Engineering a Minibinder Against a DUF2383 Domain-Containing Protein

The starting design is a 68-residue minibinder made of two helices joined by a loop. Its target is a DUF2383 domain-containing protein from Rhodanobacteraceae, and modelling finds no convincing way for the two to sit together. All structures and binding outcomes described here are computed, and none has been measured.

The target, which may be one domain of the full protein, has the sequence MPQYLPVSACNALIRRSIDLRQLYRHAATACEPGLRMVLNDNVHTLDLLIADLQAQLRDRGGRPCRHGSWRGTVRRHLAGWLVRTAARRDSAWIHVLAHDESGLLNRFEQAIAAAPAEAVLVLRRQLPRLRGIHLDMHSLGGTARY

The binder starts as SELEEFLAELRPYLREAFTLIYKIMNPNNKDGLTPDEKKEDIEELVDFSVDVIGDIIREYLAEAEAAN

Every substitution is made in the binder, and each mutant is compared with the parent sequence, meaning the best design up to that point.

The first mutant combines F18->A in helix 1 with E59->Y in helix 2, and its predicted binding is weaker. One substitution removes an aromatic ring, and the other puts a ring in place of an acid. Neither the parent nor the mutant docks reliably, so contacts cannot explain the difference.

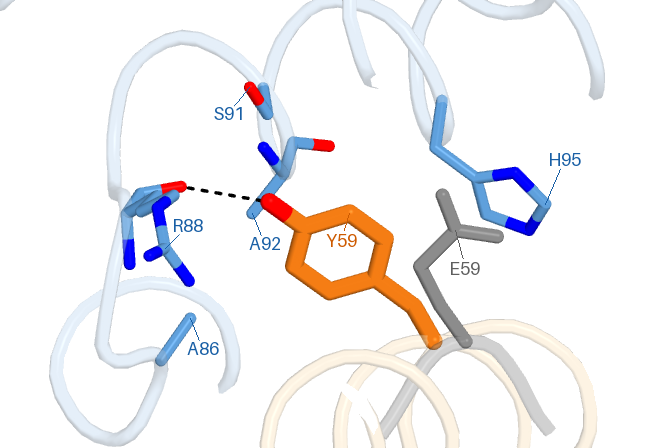
E59->Y near target A86, R88, S91, A92 and H95, with the old binder laid onto the new pose; old side chains are gray, new ones orange and target residues blue. Only one of the repeated predictions is pictured each time, with dashes for its possible hydrogen bonds; the text goes by what most predictions agree on, which may be fewer bonds.

The mutant carrying Y22->N, E40->L, E44->K and I53->K scores below the parent sequence. Helix 2 loses two acids and gains two lysines, one at a formerly hydrophobic position, while helix 1 loses a tyrosine. The pose is still uncertain, and the decline cannot be traced to any one of these.

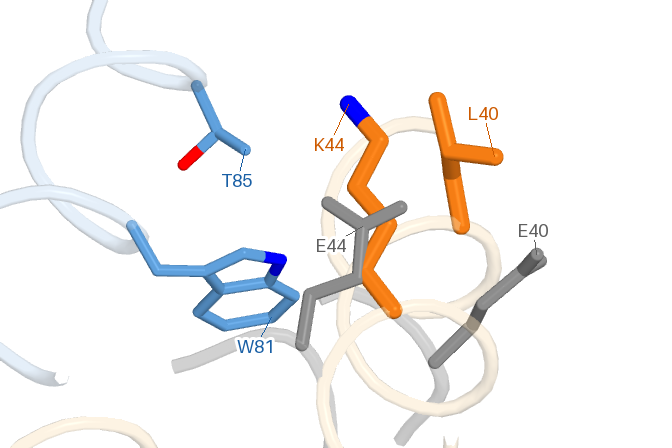
E44->K and E40->L with target W81 and T85, the old binder laid onto the new pose.

With Y60->V alone, the design is expected to be a weaker binder. Valine is short and branched, with less reach than tyrosine and less preference for a helix. Either property might matter, but there is no dependable complex in which to check.

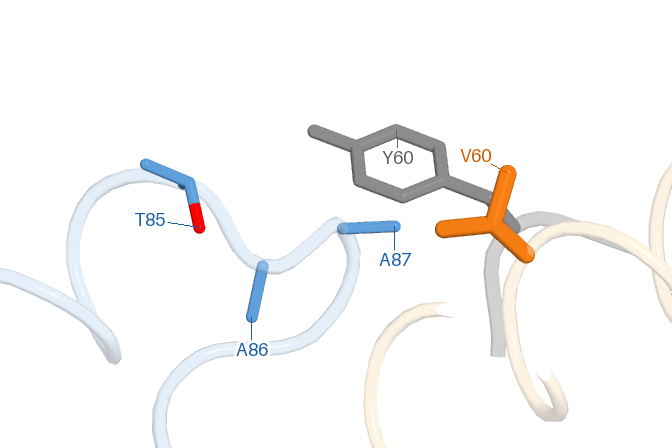
Y60->V beside target T85, A86 and A87.

Making F18->L, I21->R, I56->A and E59->D together gives weaker predicted binding. The set reduces hydrophobic surface on both helices and shortens an acidic side chain. Placement on the target is again unresolved, and the starting design remains the parent sequence.

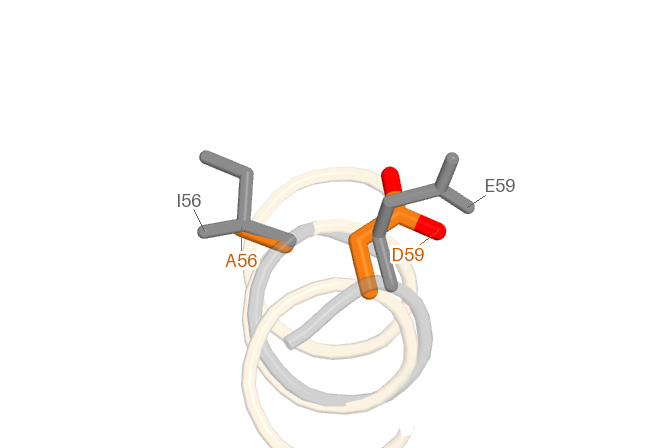
I56->A and E59->D, with the old binder laid onto the new pose and no target residue near enough to draw.

The mutant with K23->P and Y60->R scores far above the parent sequence, and a defined complex appears. At the far end of helix 2, the binder's R60 hydrogen bonds to the backbone of target T85 and A86 and rests against A87. This is where a target helix ends in a loop. Such places tend to expose backbone carbonyls, which suit a long hydrogen-bond donor like arginine. The binder's P23 has no persistent contact with the target, although proline could alter the way helix 1 leads into the loop. The two substitutions share the credit, and both pass into the new parent sequence.

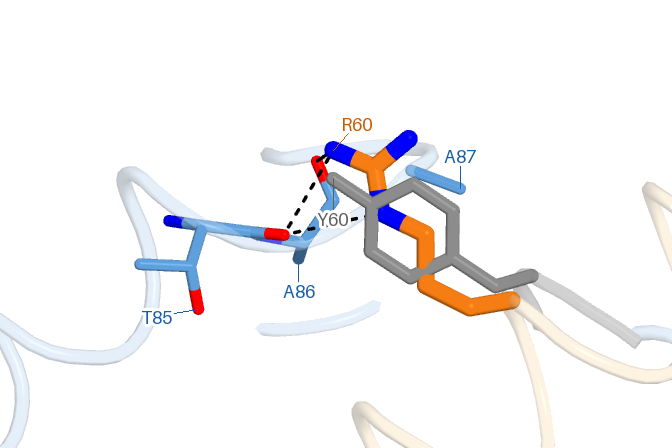
Y60->R beside target T85, A86 and A87.

When E44->N, L45->A, F48->M and I53->T are introduced along helix 2, predicted binding is much weaker. In the parent, the binder's E44 forms salt bridges with target R16, R71 and R107. Its L45 lies against target W70, R71, V74 and R75, its F48 against R75, L78, A79 and V96, and its I53 against L82. The mutant has no reliable pose, plausibly because it gives up both the charge pairing and much of the hydrophobic bulk on this face.

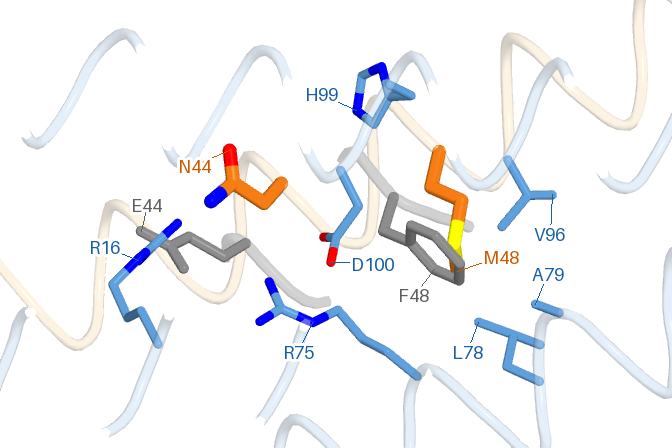
F48->M and E44->N among target R16, R75, L78, A79, V96, H99 and D100.

Pairing Y22->M with D55->E yields what is expected to be a much weaker binder. The binder's Y22 had leaned on target W70, whereas methionine finds no lasting partner. Its D55 had hydrogen bonded to target H99, whereas the longer glutamate lies against H95. The whole pose shifts. The binder's F6, P12 and Y13 now meet target T85, W81 and L78, respectively, while its F18 leaves V74 and L78 and its M25 leaves W70. The new contacts apparently do not make up for the old.

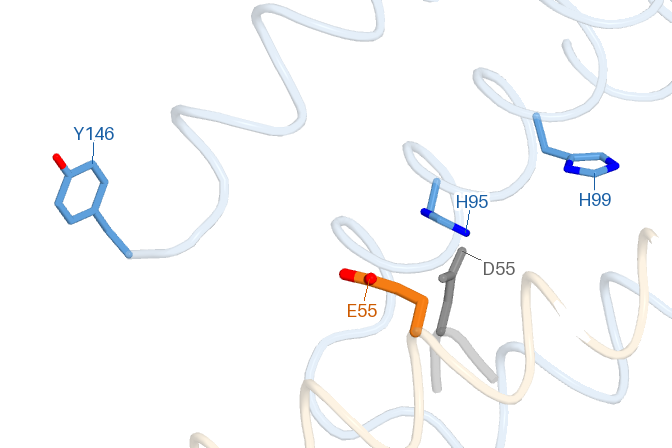
D55->E with target H95, H99 and Y146.

D55->E combined with A62->G scores far below the parent sequence. The binder's E55 again exchanges the bond to target H99 for contact with H95. Its A62 only grazed target R145, but glycine there may loosen the helix. Elsewhere, the binder's E44, F48 and D51 gain contacts, while its F18, M25 and D31 lose theirs with target V74, T73 and W70, respectively. Glutamate at 55 is a suspect because this mutant shares it with the previous one, though neither tests it alone.

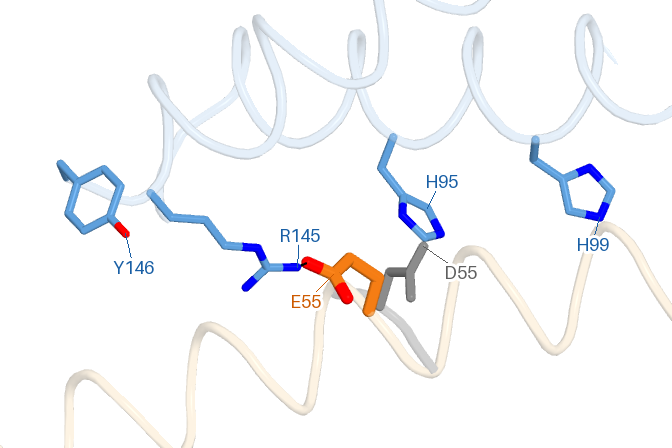
D55->E with target H95, H99, R145 and Y146.

For the combination of E40->F, E44->R, I53->F and E63->N, predicted binding is far weaker. The binder's E40 had paired with target R107, and its E44 with the surrounding arginine cluster. Removing both acids and pointing an arginine at that cluster probably turns attraction into repulsion. Position 53 also becomes bulkier beside target L82, while the binder's E63 had been only at the fringe of target A87 and R88. No trustworthy pose survives.

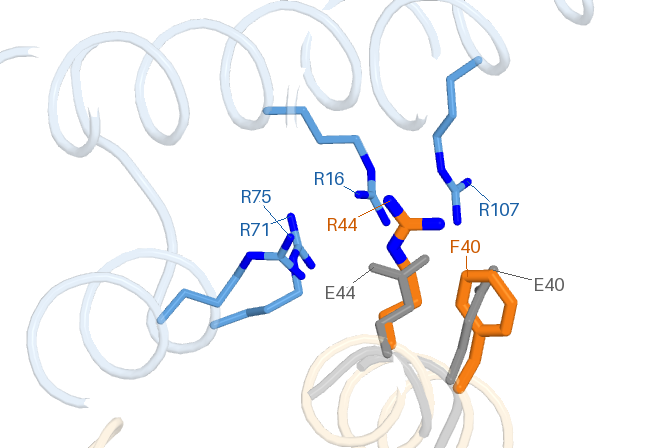
E44->R and E40->F near target R16, R71, R75 and R107, with the mutant laid onto the earlier design's pose.

The mutant containing Y22->M, F48->E, S49->L and E63->R is expected to bind much more weakly, and it no longer docks in a defined way. The binder's S49 and E63 had only marginal contacts, but its Y22 covered part of target W70 and its F48 sat among target L78, A79 and V96. A carboxylate is costly to bury on such a nonpolar surface, which makes F48->E a likely contributor.

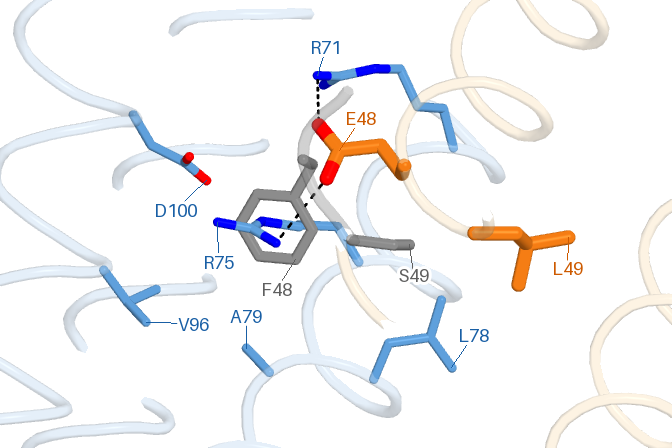
F48->E and S49->L with target R71, R75, L78, A79, V96 and D100.

Substituting D55->E, R58->K, E59->M and R60->L puts the design far below the parent sequence. The binder's R58 had no regular partner, but its D55 bonded to target H99 and its E59 lay against A87 and R88. A leucine side chain cannot make the hydrogen bonds that R60 offered the backbone of target T85 and A86. The pose becomes uncertain, perhaps because this end of helix 2 loses its polar attachments.

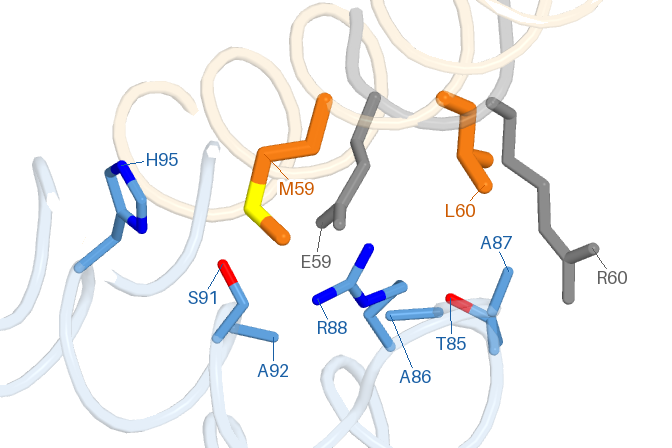
E59->M and R60->L with target T85, A86, A87, R88, S91, A92 and H95.

With N26->H, E44->L, L45->F and R60->A, predicted binding is much weaker. The binder's N26 and L45 both touched target W70, and both are replaced by larger rings. Leucine at 44 cannot pair with the target's arginines, and alanine at 60 cannot reach across to its backbone. Losing polar anchors at widely separated points may be why the complex is no longer well defined.

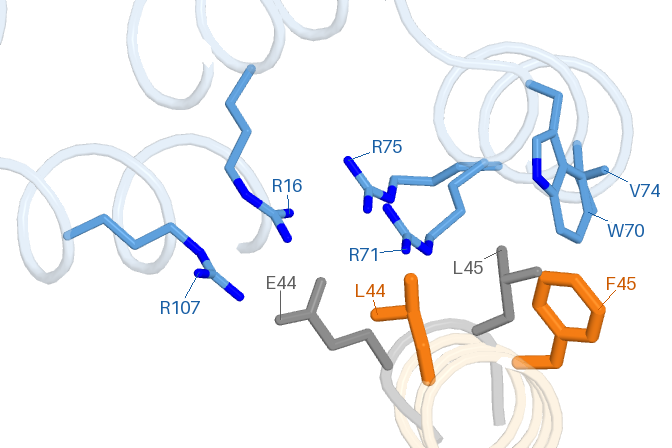
L45->F and E44->L with target R16, W70, R71, V74, R75 and R107.

A mutant bearing I42->M, L45->F, F48->Q and E59->L scores well below the parent sequence, by a large margin. The binder's I42 and L45 had fitted against target W70, and its E59 against A87 and R88. Phenylalanine may crowd position 45, while glutamine at 48 offers a polar amide to the hydrophobic patch around target L78 and V96. The mutant has no settled pose in which to separate these effects.

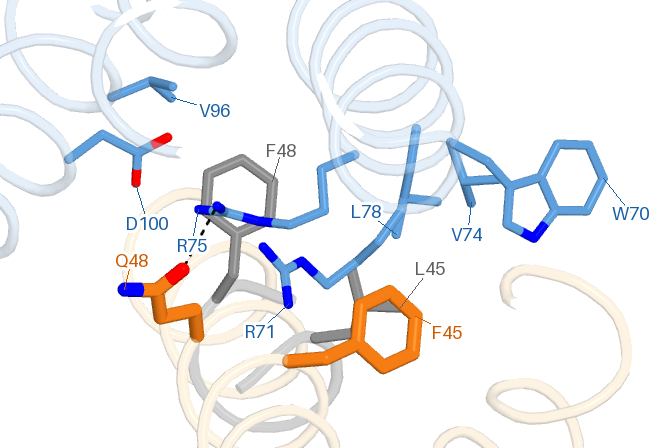
F48->Q and L45->F with target W70, R71, V74, R75, L78, V96 and D100.

F18->L together with L33->F is expected to give a much weaker binder. Both positions stay hydrophobic, yet the model can no longer place the binder with assurance. The binder's F18 had spanned target V74 and L78, and leucine may be too small to do the same. Its L33 only brushed target W70, but a ring there could disturb the binder's loop.

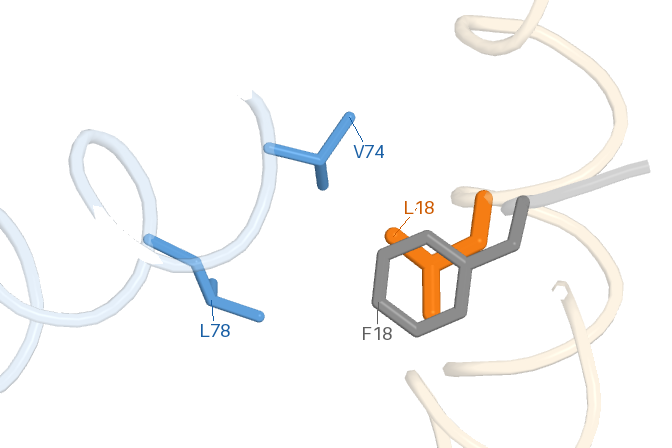
F18->L beside target V74 and L78.

With A8->P alone, predicted binding is stronger. Neither alanine nor proline at this position, early in helix 1, keeps contact with the target. Farther away, the binder's D31 comes to rest on target S69, and its E59 gains a salt bridge with target R88. Proline usually bends or interrupts a helix, so a small change in the binder's shape may be responsible, though the contacts do not show how. This mutant becomes the parent sequence.

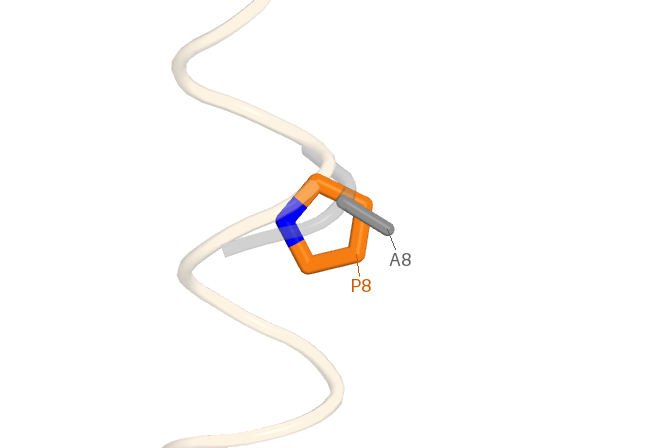
A8->P, with no target residue near enough to draw.

The set L45->Y, F48->W, D51->S and R60->A scores far below the new parent and leaves no credible pose. The binder's L45 and F48 were already closely surrounded along the target helix from W70 to A79, and larger rings may not fit. The mutant also gives up the hydrogen bonds from the binder's D51 to target H99 and from its R60 to the backbone of target T85.

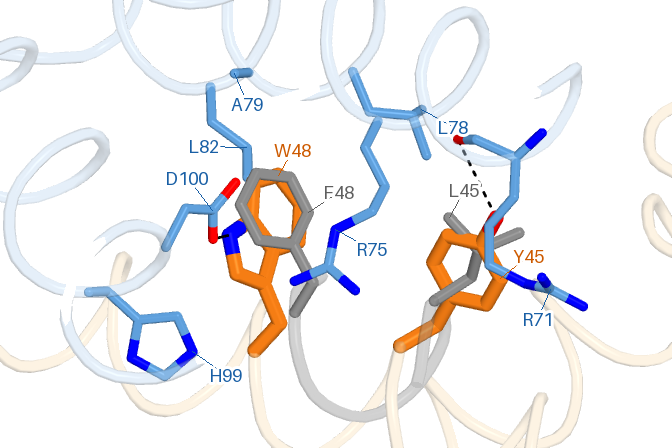
F48->W and L45->Y with target R71, R75, L78, A79, L82, H99 and D100.

Combining E5->R, K30->R, S49->A and D55->Y produces what is expected to be a stronger binder. Binder positions 5 and 30 stay clear of steady contact, and position 49 still just skims target L78. In this parent D55 only grazes target H95, whereas tyrosine lies across S91, A92 and H95 and hydrogen bonds to the backbone of S91. The binder's D51 also gains a hydrogen bond to target H95 and closer contact with H95 and H99, although its E63 loses a salt bridge to target R88. The tyrosine, offering both a broad ring and a hydroxyl, is the most visible explanation, but it is not tested alone. All four substitutions are carried forward.

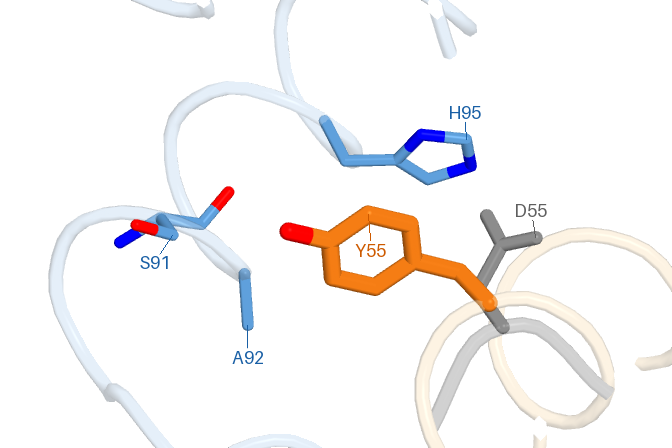
D55->Y against target S91, A92 and H95.

After the single substitution D47->H, predicted binding is much weaker. Aspartate and histidine both make only glancing contact with target H99, so the local contacts do not explain the drop. The losses appear on helix 1, where the binder's F18 and I21 part from target V74 and its M25 from T73. Removing a negative charge near an arginine-rich surface may change how the binder settles.

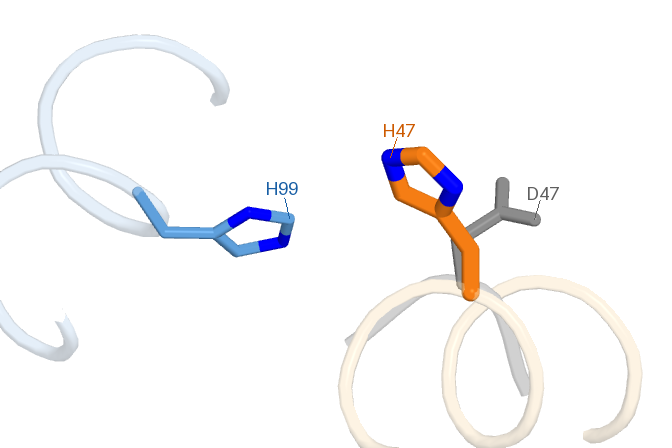
D47->H beside target H99.

The best design overall carries E5->R, A8->P, K23->P, K30->R, S49->A, D55->Y and Y60->R. It scores far above the starting design, and its interface is predicted with confidence.

Its sequence is SELERFLPELRPYLREAFTLIYPIMNPNNRDGLTPDEKKEDIEELVDFAVDVIGYIIRERLAEAEAAN

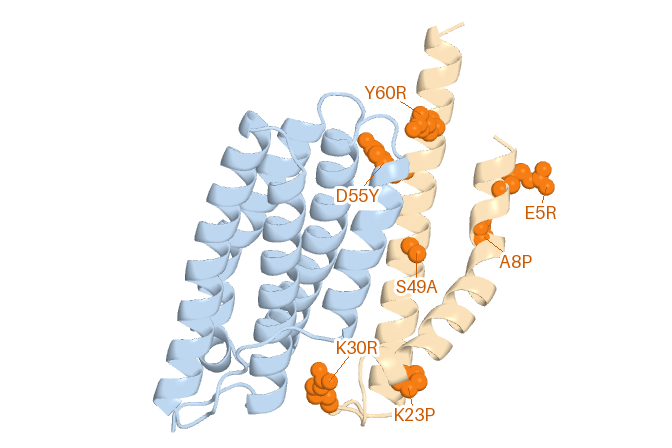
The whole final complex, with the target pale blue, the binder pale orange and the side chains that differ from the start shown as orange spheres.

The predictions favor a binder that covers the target's hydrophobic stripe of W70, V74, L78, L82 and V96. In the final design, the binder's Y22, M25, N26 and I42 gather around target W70, with D31 and D41 adding hydrogen bonds. Its F18 and I21 cover target V74, and its V52, I53 and I56 cover L82. The middle of the stripe appears best served by leucine at binder position 45 and phenylalanine at 48, since mutants with smaller, larger or polar replacements all score lower, always alongside other substitutions.

Around that stripe, the predictions favor acids at binder positions 41 and 44, where D41 pairs with target R71 and E44 with R16, R71, R75 and R107. They also favor aspartate at 51 beside target H95 and H99, tyrosine at 55 over S91 and A92, and arginine at 60 to reach the backbone of T85 and A86. The prolines at 8 and 23 are worth keeping, though neither holds the target directly. The changes to avoid are those that accompany weaker predicted binding: removing or reversing the charge that faces the arginines, shrinking the aromatic residues at 18 and 22, lengthening aspartate to glutamate at 55, replacing the arginine at 60 with a nonpolar residue, and putting histidine at 47.